A minibinder against an Aspergillus nucleotidyl transferase domain protein

The starting design was a helical minibinder of 63 residues, resting its first and fourth helices against a polymerase nucleotidyl transferase domain-containing protein from Aspergillus. All structures and binding effects here were computed predictions, presumably reasonable but never measured.

Target: MNTTCLPDDILDAALESAAETLIQCLRTMPELQGAKVAIVGGMAVRHHLKNHRPTSDVDVLLFRPDRPIDYQLMRKQLVSRFSGLFKERAEPLFFKYKRTDNLKNRRKAKKSHLVQVDIIPDYLPPYLPAQAMALEDVDRGHLPFVDPLDLLAYKVHCSSMRSSLDKRNLDAEDAVGLWRTFYGQEYVPLSEEQRDAIASGVDLMAEYSRSCRLRKWRLRQWVNA

Starting design: MSWREVAAQYLKYFGYSREDIASIVAELADTLPDAYADTELGLAEAYAIRREVRRAIRRRRRR

This is the structural model for those sequences.
């Protein structure tokens, strides 16, 4: 059973449980010593923007500055060591979420919902976030969300790249929403990497509404200022 | 990973079909330096491949 049929509050709890459990499992793996982690994608957007559209996947960027990660081997070891919590179905990785309101009924307590988790390798984002947290520093109960300026840059990039116009439109909506939290601020220092990623993607960013053309133009002027 | 595998995984992540991936990778084979064909890629090389993939997508959208 996937999570797309769950009420929004249950879905949010499932995503948080999946992200925390994944990160804590990764933290125990000695082959990941020195790795850094950040929650990206729609879950991160929903964290930074109140009342933003719901999302159904957990996206976790995992990278190691000094020594590359063997992502295929790591994923295999994760599923092997934590088979009660994670499973693969062809290519997607899933977390087995058990609802807290089902725990007192023995029949329902055995039922789980599959939450898709994506471990994002170091070559997929346009650049790696400077403020990503070391795995060893992520305390229980805390979720390491990526910085909103990095997330803006990543969403502009995603909107420029996807094959599906509908998904490009959703990414563009996310990007505009994030950008508006900075619009009108006197000074927002962009790193060179943030500036490059936004500037190179903005022309291909989808126009999801009639007002989007003006907002794209303003974003373009803002990144070039 | 080979440059073909990097390009294919990148395009797959963004939702391109197997047919589109094969077409784009074939186009890139005509433009990428031979040095990438013979080496296991580091991160900098993967970013270079990503830039070439983006250029190919941009060209196709202008058609």
């Amino acid at each position: 059973m996937n999570t797309t049929c769950l009420p929004d509050d249950i879905l949010d709890a499932a995503l948080e449980s999946a992200a925390e459990t994944l990160i804590q499992c990764l933290r125990t793996m000695p082959e990941l010593q020195g790795a850094k982690v950040a929650i990206v994608g729609g879950m991160a957007v929903r964290h930074h923007l109140k009342n933003h559209r719901p999302t159904s996947d957990v996206d976790v960027l995992l990278f190691r500055p000094d020594r590359p990660i063997d992502y295929q081997l790591m994923r295999k070891q994760l599923v092997s060591r934590f088979s009660g919590l994670f499973k693969e179905r062809a290519e997607p990785l899933f977390f087995k979420y058990k609802r807290t309101d089902n725990l007192k009924n023995r029949r329902k307590a055995k039922k789980s919902h599959l939450v898709q988790v994506d471990i994002i390798p170091d070559y997929l984002p346009p650049y790696l976030p400077a403020q990503a947290m070391a795995l060893e520093d992520v305390d229980r109960g805390h979720l390491p969300f990526v910085d909103p300026l990095d997330l803006l840059a990543y969403k502009v990039h995603c909107s420029s790249m996807r094959s599906s116009l509908d998904k490009r439109n959703l990414d563009a909506e996310d990007a505009v929403g994030l950008w508006r939290t900075f619009y009108g601020q006197e000074y927002v220092p962009l790193s060179e990497e943030q500036r490059d990623a936004i500037a190179s993607g903005v022309d291909l960013m989808a126009e999801y509404s009639r007002s989007c053309r003006l907002r794209k133009w303003r974003l373009r002027q803002w990144v070039n200022a | 990973m080979s440059w073909r595998e990097v390009a294919a995984q990148y395009l797959k992540y963004f939702g391109y079909s197997r047919e589109d991936i094969a077409s784009i990778v074939a186009e890139l084979a005509d433009t990428l330096p031979d040095a990438y064909a013979d080496t296991e890629l580091g991160l900098a090389e993967a970013y270079a491949i990503r830039r070439e993939v983006r250029r190919a997508i941009r060209r196709r959208r202008r058609r």

The binder's Gln9, Tyr13, Leu43, Tyr47 and Arg50 gathered around the target loop from Asp122 to Pro126. Its Phe14, Tyr16, Arg54 and Ile57 surrounded a second patch, centred on target Met161, and its Tyr10 bridged the two. Every substitution below was made in the binder, on the running best.

The first design, with leucine in place of Tyr13 and alanine in place of Val53, was predicted to bind less tightly than the start. Leucine still met target Leu124 but no longer reached Ile120, and position 53 made no lasting contact either way. Losing the ring may have mattered, as might weaker packing within the binder.

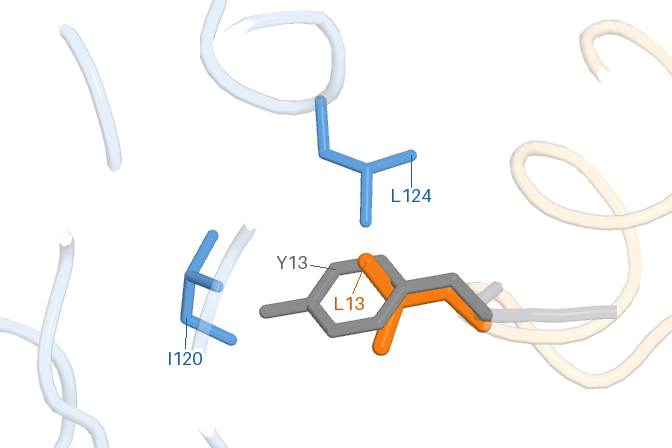
Leucine in place of Tyr13 near target Ile120 and Leu124, with the old side chain gray, the new one orange and the target's residues blue. The close-ups each come from a single predicted structure, whose polar contacts are dashed; only those that persist from model to model count as bonds in the text.

Valine in place of Ala46 and histidine in place of Arg50 brought no predicted change from the running best. Both new side chains settled against target Tyr123, and histidine bonded to its backbone, whereas arginine had bonded to those of Pro125 and Pro126. Gains and losses may have cancelled.

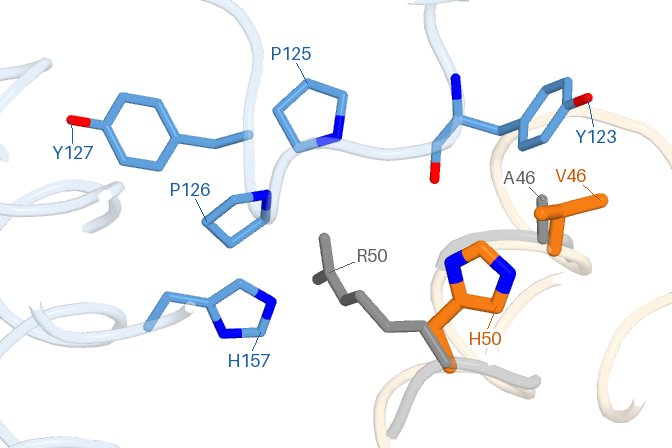
Histidine in place of Arg50 and valine in place of Ala46, near target Tyr123, Pro125 and Pro126.

With serine in place of Gly15 and lysine in place of Leu43, modelled binding dropped. Serine kept the backbone hydrogen bond to target Ser163 and added contacts with Arg162 and Lys167, but lysine gave up leucine's packing against Asp122 and Tyr123. Either that loss or removing a flexible loop glycine could have been responsible.

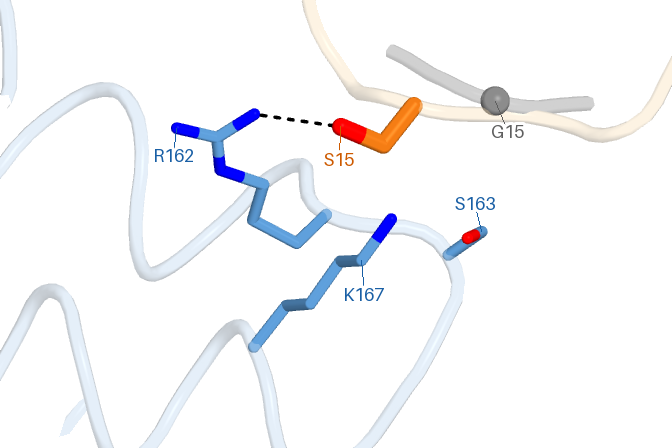
Serine in place of Gly15, near target Arg162, Ser163 and Lys167.

Against the running best, serine in place of Ala46 with lysine in place of Arg54 tied on predicted affinity. Serine lost alanine's faint touch on target Tyr123. Lysine dropped the bond to the backbone of target Ser200 but still reached its side chain and Met161, apparently doing most of arginine's job.

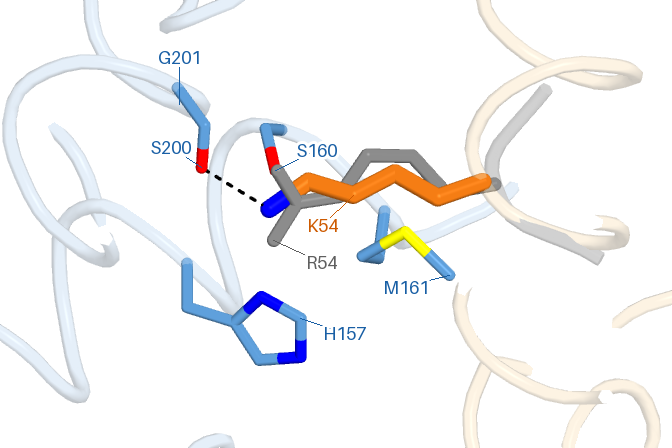
Lysine in place of Arg54, near target Met161 and Ser200.

Glutamate in place of Gln9 and lysine in place of Tyr16 made predicted binding far weaker. Gln9 had rested on target Tyr123, and Tyr16 on Arg162 and Ser163, but this design could not be placed reliably. Putting a positive charge beside target Arg162 was one plausible cause.

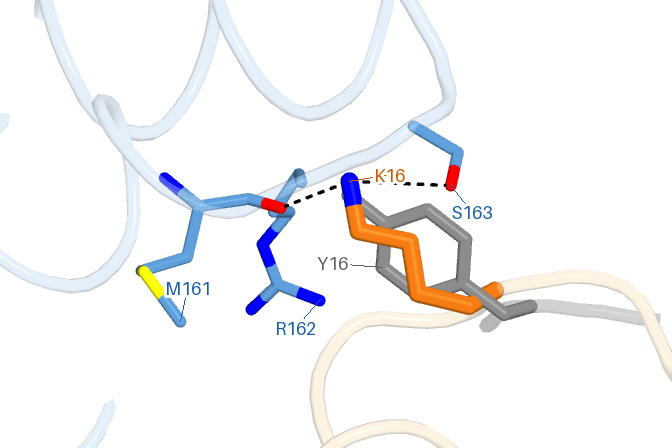
Lysine in place of Tyr16, near target Met161, Arg162 and Ser163.

The design with alanine in place of Tyr10 and valine in place of Leu43 was expected to bind about as well as the running best. Alanine lost the hydrogen bond to target His157 and the packing on Leu124 and Met161, while valine only grazed Asp122. The contacts did not explain why this cost so little.

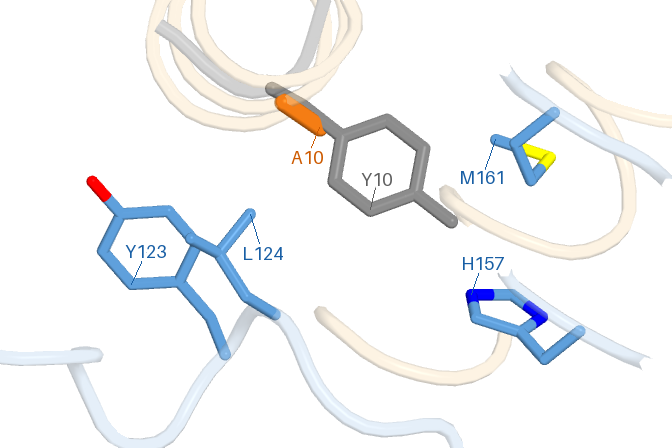
Alanine in place of Tyr10, near target Leu124, His157 and Met161.

Glutamate in place of Lys12 and arginine in place of Ile57 gave a large predicted regression, with no dependable binding position. Lys12 had formed a salt bridge with target Glu91, and Ile57 had lain against Met161. Reversing the first charge and crowding a long, charged side chain against the methionine could each have hurt.

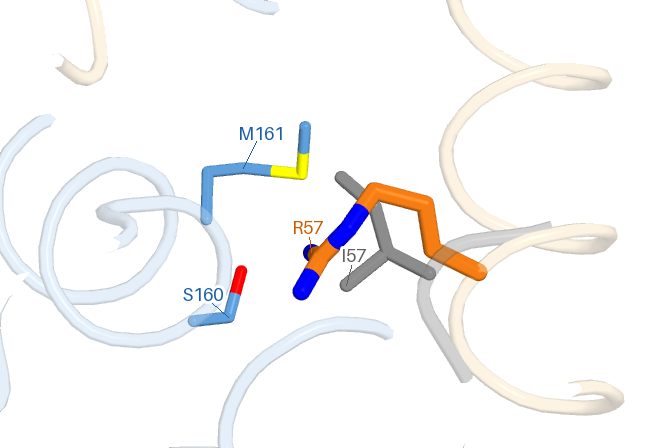
Arginine in place of Ile57, laid onto the earlier design's pose near target Ser160 and Met161.

With histidine in place of Gln9 and asparagine in place of Ile57, modelled binding held steady. Histidine stayed on target Tyr123, added a hydrogen bond to it and reached Pro121. That perhaps offset asparagine's looser contact with target Met161.

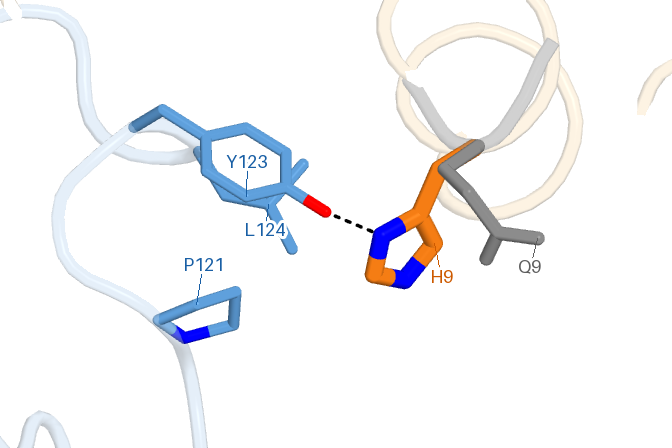
Histidine in place of Gln9, near target Pro121 and Tyr123.

Against the running best, histidine in place of Arg50 with lysine in place of Arg54 won on predicted affinity, and both were carried forward. Histidine left the target's prolines to bond with the Tyr123 backbone and lie against Tyr123 and Leu124. Lysine stayed on target Met161 and hydrogen-bonded to His157 and Ser160 instead of Ser200. Each had earlier tied alongside a substitution at position 46, so the benefit may have depended on pairing these shorter side chains, a helical turn apart.

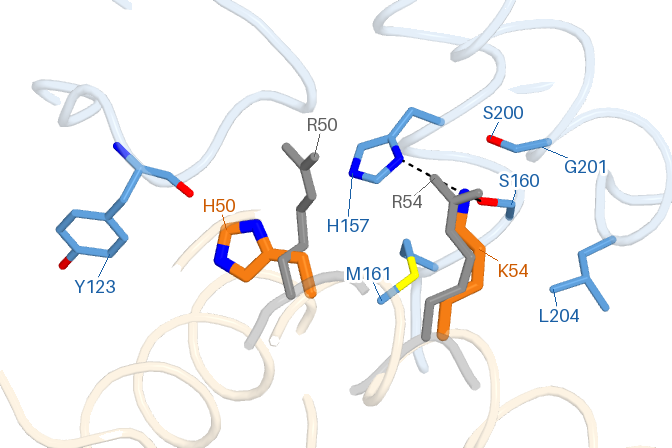
Lysine in place of Arg54 and histidine in place of Arg50, near target Tyr123, His157, Ser160 and Met161.

Tryptophan in place of Tyr16 and lysine in place of Ala46 made predicted binding stronger, and both joined the running best. Tryptophan preserved the bond to the target's Met161 backbone and the packing on Arg162 and Ser163. Lysine lay against target Tyr123, which alanine had scarcely reached. The broader ring or lysine's long hydrocarbon stem may have covered more surface.

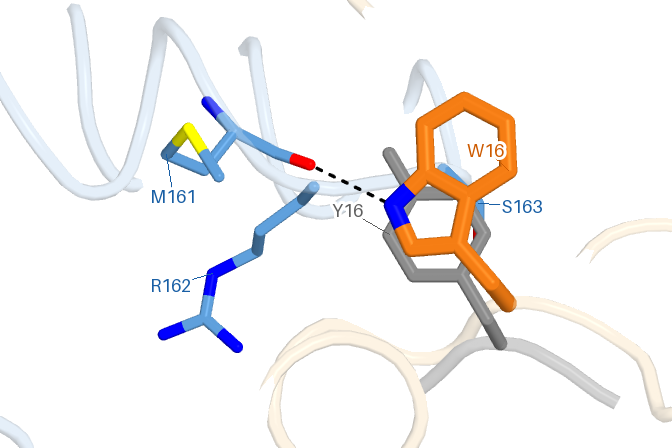
Tryptophan in place of Tyr16, near target Met161, Arg162 and Ser163.

The design with histidine in place of Phe14 and tyrosine in place of Lys54 was predicted to bind about as tightly as the running best, which stayed unchanged. Histidine lost phenylalanine's contact with target Arg162 but kept Cys158, Met161 and Ser163. Tyrosine stayed on Met161 and traded His157 for Leu204, suggesting a roughly even exchange.

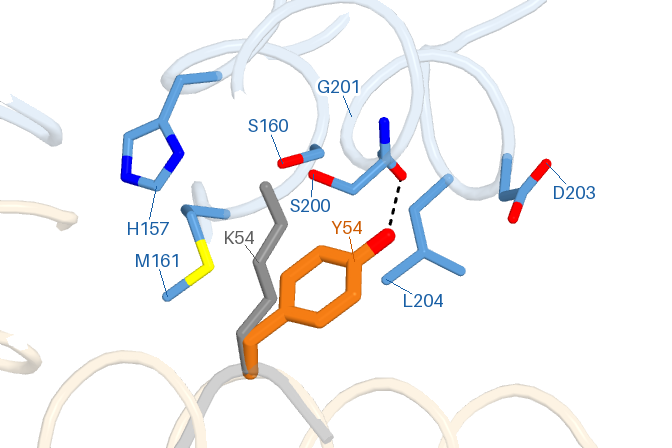
Tyrosine in place of Lys54, near target His157, Met161, Ser200 and Leu204.

Tyrosine in place of both His50 and Ile57 was a large computed regression. Tyr50 left target Tyr123 for Pro126 and His157, while Tyr57 kept Met161 and added hydrogen bonds to Ser160, Arg162 and Arg168. However, binder Leu43 and Tyr47 came off target Tyr123, and binder Trp16 off Arg162. The bulkier rings may have made their new bonds at the expense of the surrounding fit.

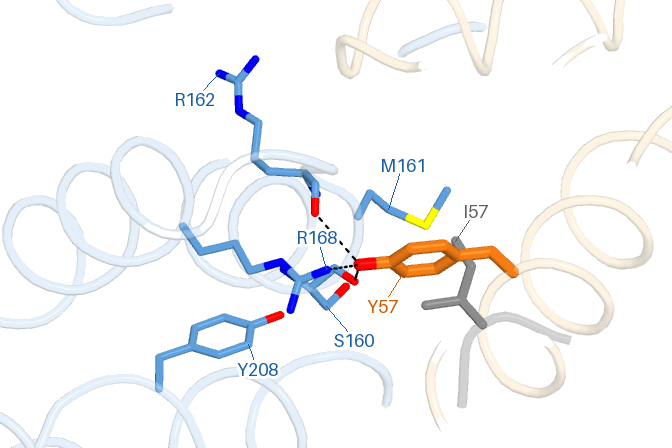
Tyrosine in place of Ile57, near target Ser160, Met161, Arg162 and Arg168.

With phenylalanine in place of Tyr10 and methionine in place of Ile57, modelled binding fell sharply. Both still touched target Met161, but phenylalanine lost Leu124 and, lacking a hydroxyl, the bond to His157. Similar losses had been tolerated with alanine at position 10, so the contacts left this result unexplained.

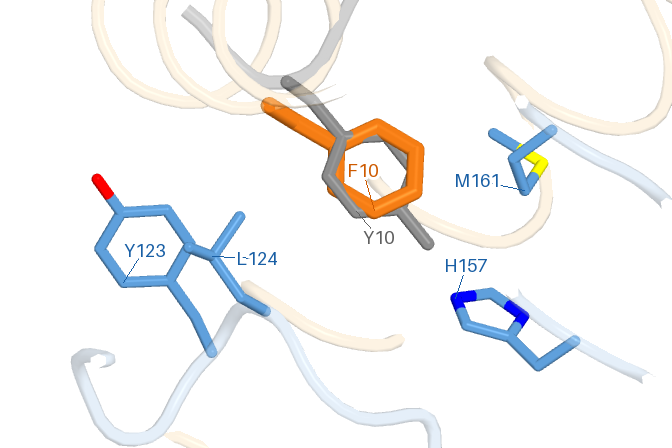
Phenylalanine in place of Tyr10, near target Leu124, His157 and Met161.

Against the running best, isoleucine in place of Tyr10 with histidine in place of Tyr13 won on predicted affinity, and both were kept. Isoleucine gave up target His157 and Met161 to sit against Tyr123 and Leu124, while histidine stayed on Leu124. Binder Val6 and Gln9 also came against Tyr123, although His50 packed there no longer. Smaller side chains may have let the first helix settle closer to this target loop.

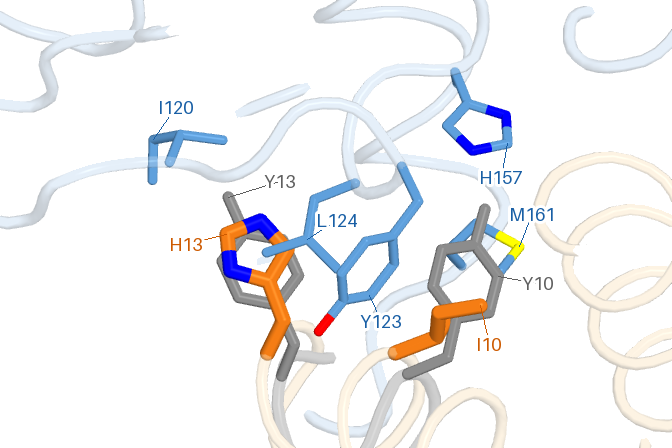
Isoleucine in place of Tyr10 and histidine in place of Tyr13, near target Tyr123, Leu124, His157 and Met161.

Alanine in place of both Gln9 and Arg62 made predicted binding no different. Ala9 still touched target Tyr123, suggesting that glutamine's amide was dispensable, and position 62 had no persistent target contact before or after.

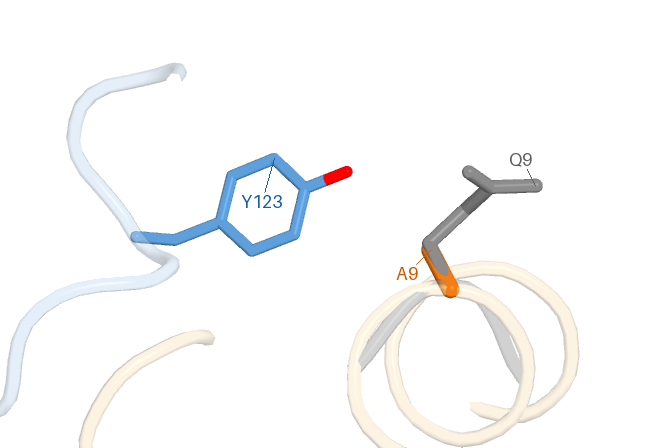
Alanine in place of Gln9, near target Tyr123.

The design with asparagine in place of Leu43 and arginine in place of Tyr47 was expected to bind less tightly than the running best. Both positions lost their packing on target Tyr123, and asparagine merely brushed Leu128. Arginine added bonds to the target's Pro125 and Pro126 backbones, and binder Lys46 gained a salt bridge to Asp122, but these polar contacts apparently did not repay the loss.

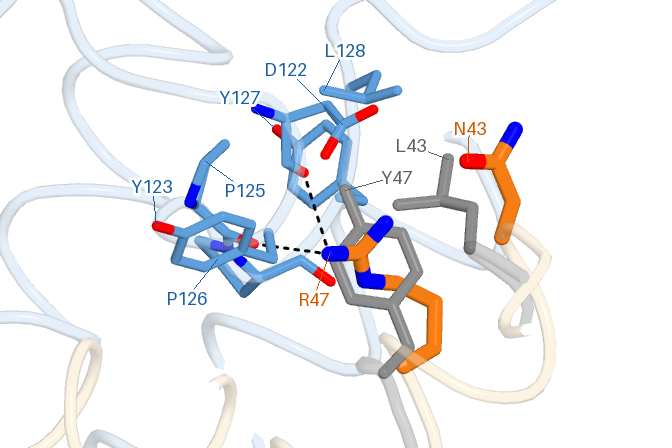
Arginine in place of Tyr47 and asparagine in place of Leu43, near target Asp122, Tyr123, Pro125, Pro126 and Leu128.

Alanine in place of Gln9 and glycine in place of Ala37 produced no computed change from the running best. Alanine again preserved the contact with target Tyr123, and position 37, in the third helix, did not engage the target in either form.

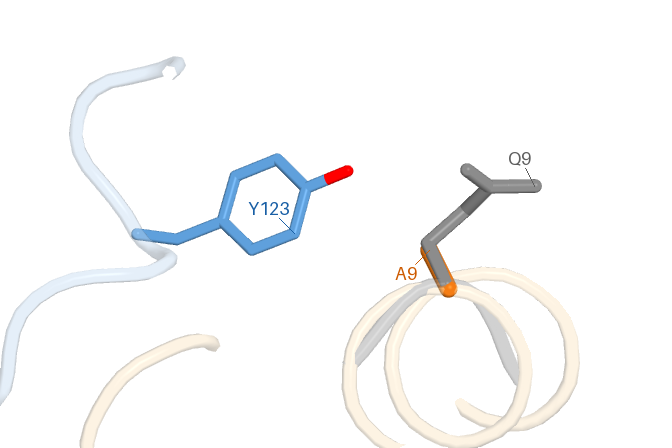
Alanine in place of Gln9, beside target Tyr123.

With arginine in place of Tyr47 and valine in place of Ile57, modelled binding held steady. Arginine left the target loop for a salt bridge with Glu193, and valine kept isoleucine's contact with Met161. Binder Leu43 lost target Tyr123 but found Pro65 and Leu128, which may have helped compensate.

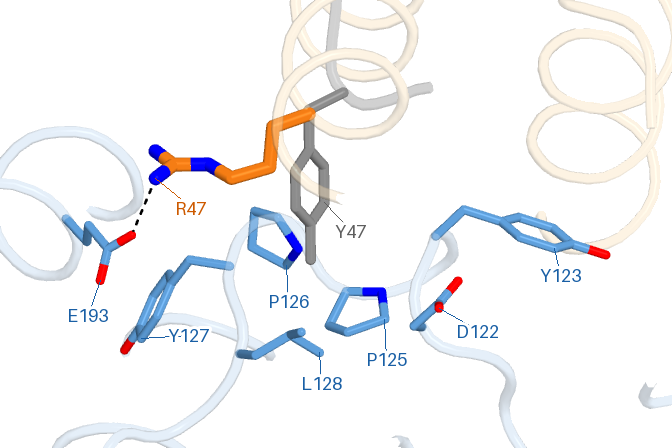
Arginine in place of Tyr47, near target Asp122, Tyr123, Leu128 and Glu193.

The best design overall carried Ile10, His13, Trp16, Lys46, His50 and Lys54. It was predicted to bind far better than the start, with a confidently modelled interface.

Final design: MSWREVAAQILKHFGWSREDIASIVAELADTLPDAYADTELGLAEKYAIHREVKRAIRRRRRR

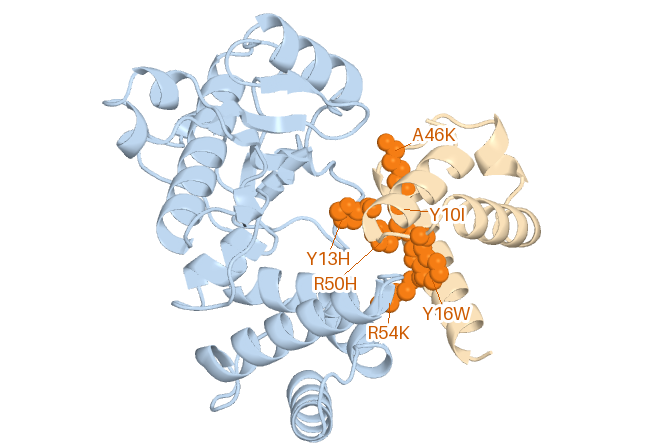
The whole final complex, with the target pale blue, the binder pale orange and the side chains that differ from the start as orange spheres.

The predictions favored a binder that covered two target patches snugly, though paired substitutions left each position's preference an inference. Around target Tyr123 and Leu124, they favored aliphatic side chains at binder positions 10 and 43, compact histidine rings at 13 and 50, and a long lysine at 46. Tyrosine at 47 suited this loop, with arginine tolerated in the design that retained Leu43. Position 9 accepted glutamine, histidine or alanine.

Around target Met161 to Ser163, they favored rings at binder positions 14 and 16 with glycine between them, lysine or tyrosine at 54, and nothing larger than isoleucine at 57. The best design also kept Lys12 against target Glu91, Arg58 bonded to the Ser200 backbone, and Arg61 bonded to those of Ser160 and Arg162.

The choices to avoid, on these predictions, were long or bulky side chains at binder position 57 and polar ones at 43. Glutamate at 9 or 12, phenylalanine at 10, lysine at 16 and tyrosine at 50 were also suspect, each having appeared in one sharply weaker design. Extra hydrogen bonds were a poor guide to predicted binding when they came at the cost of packing.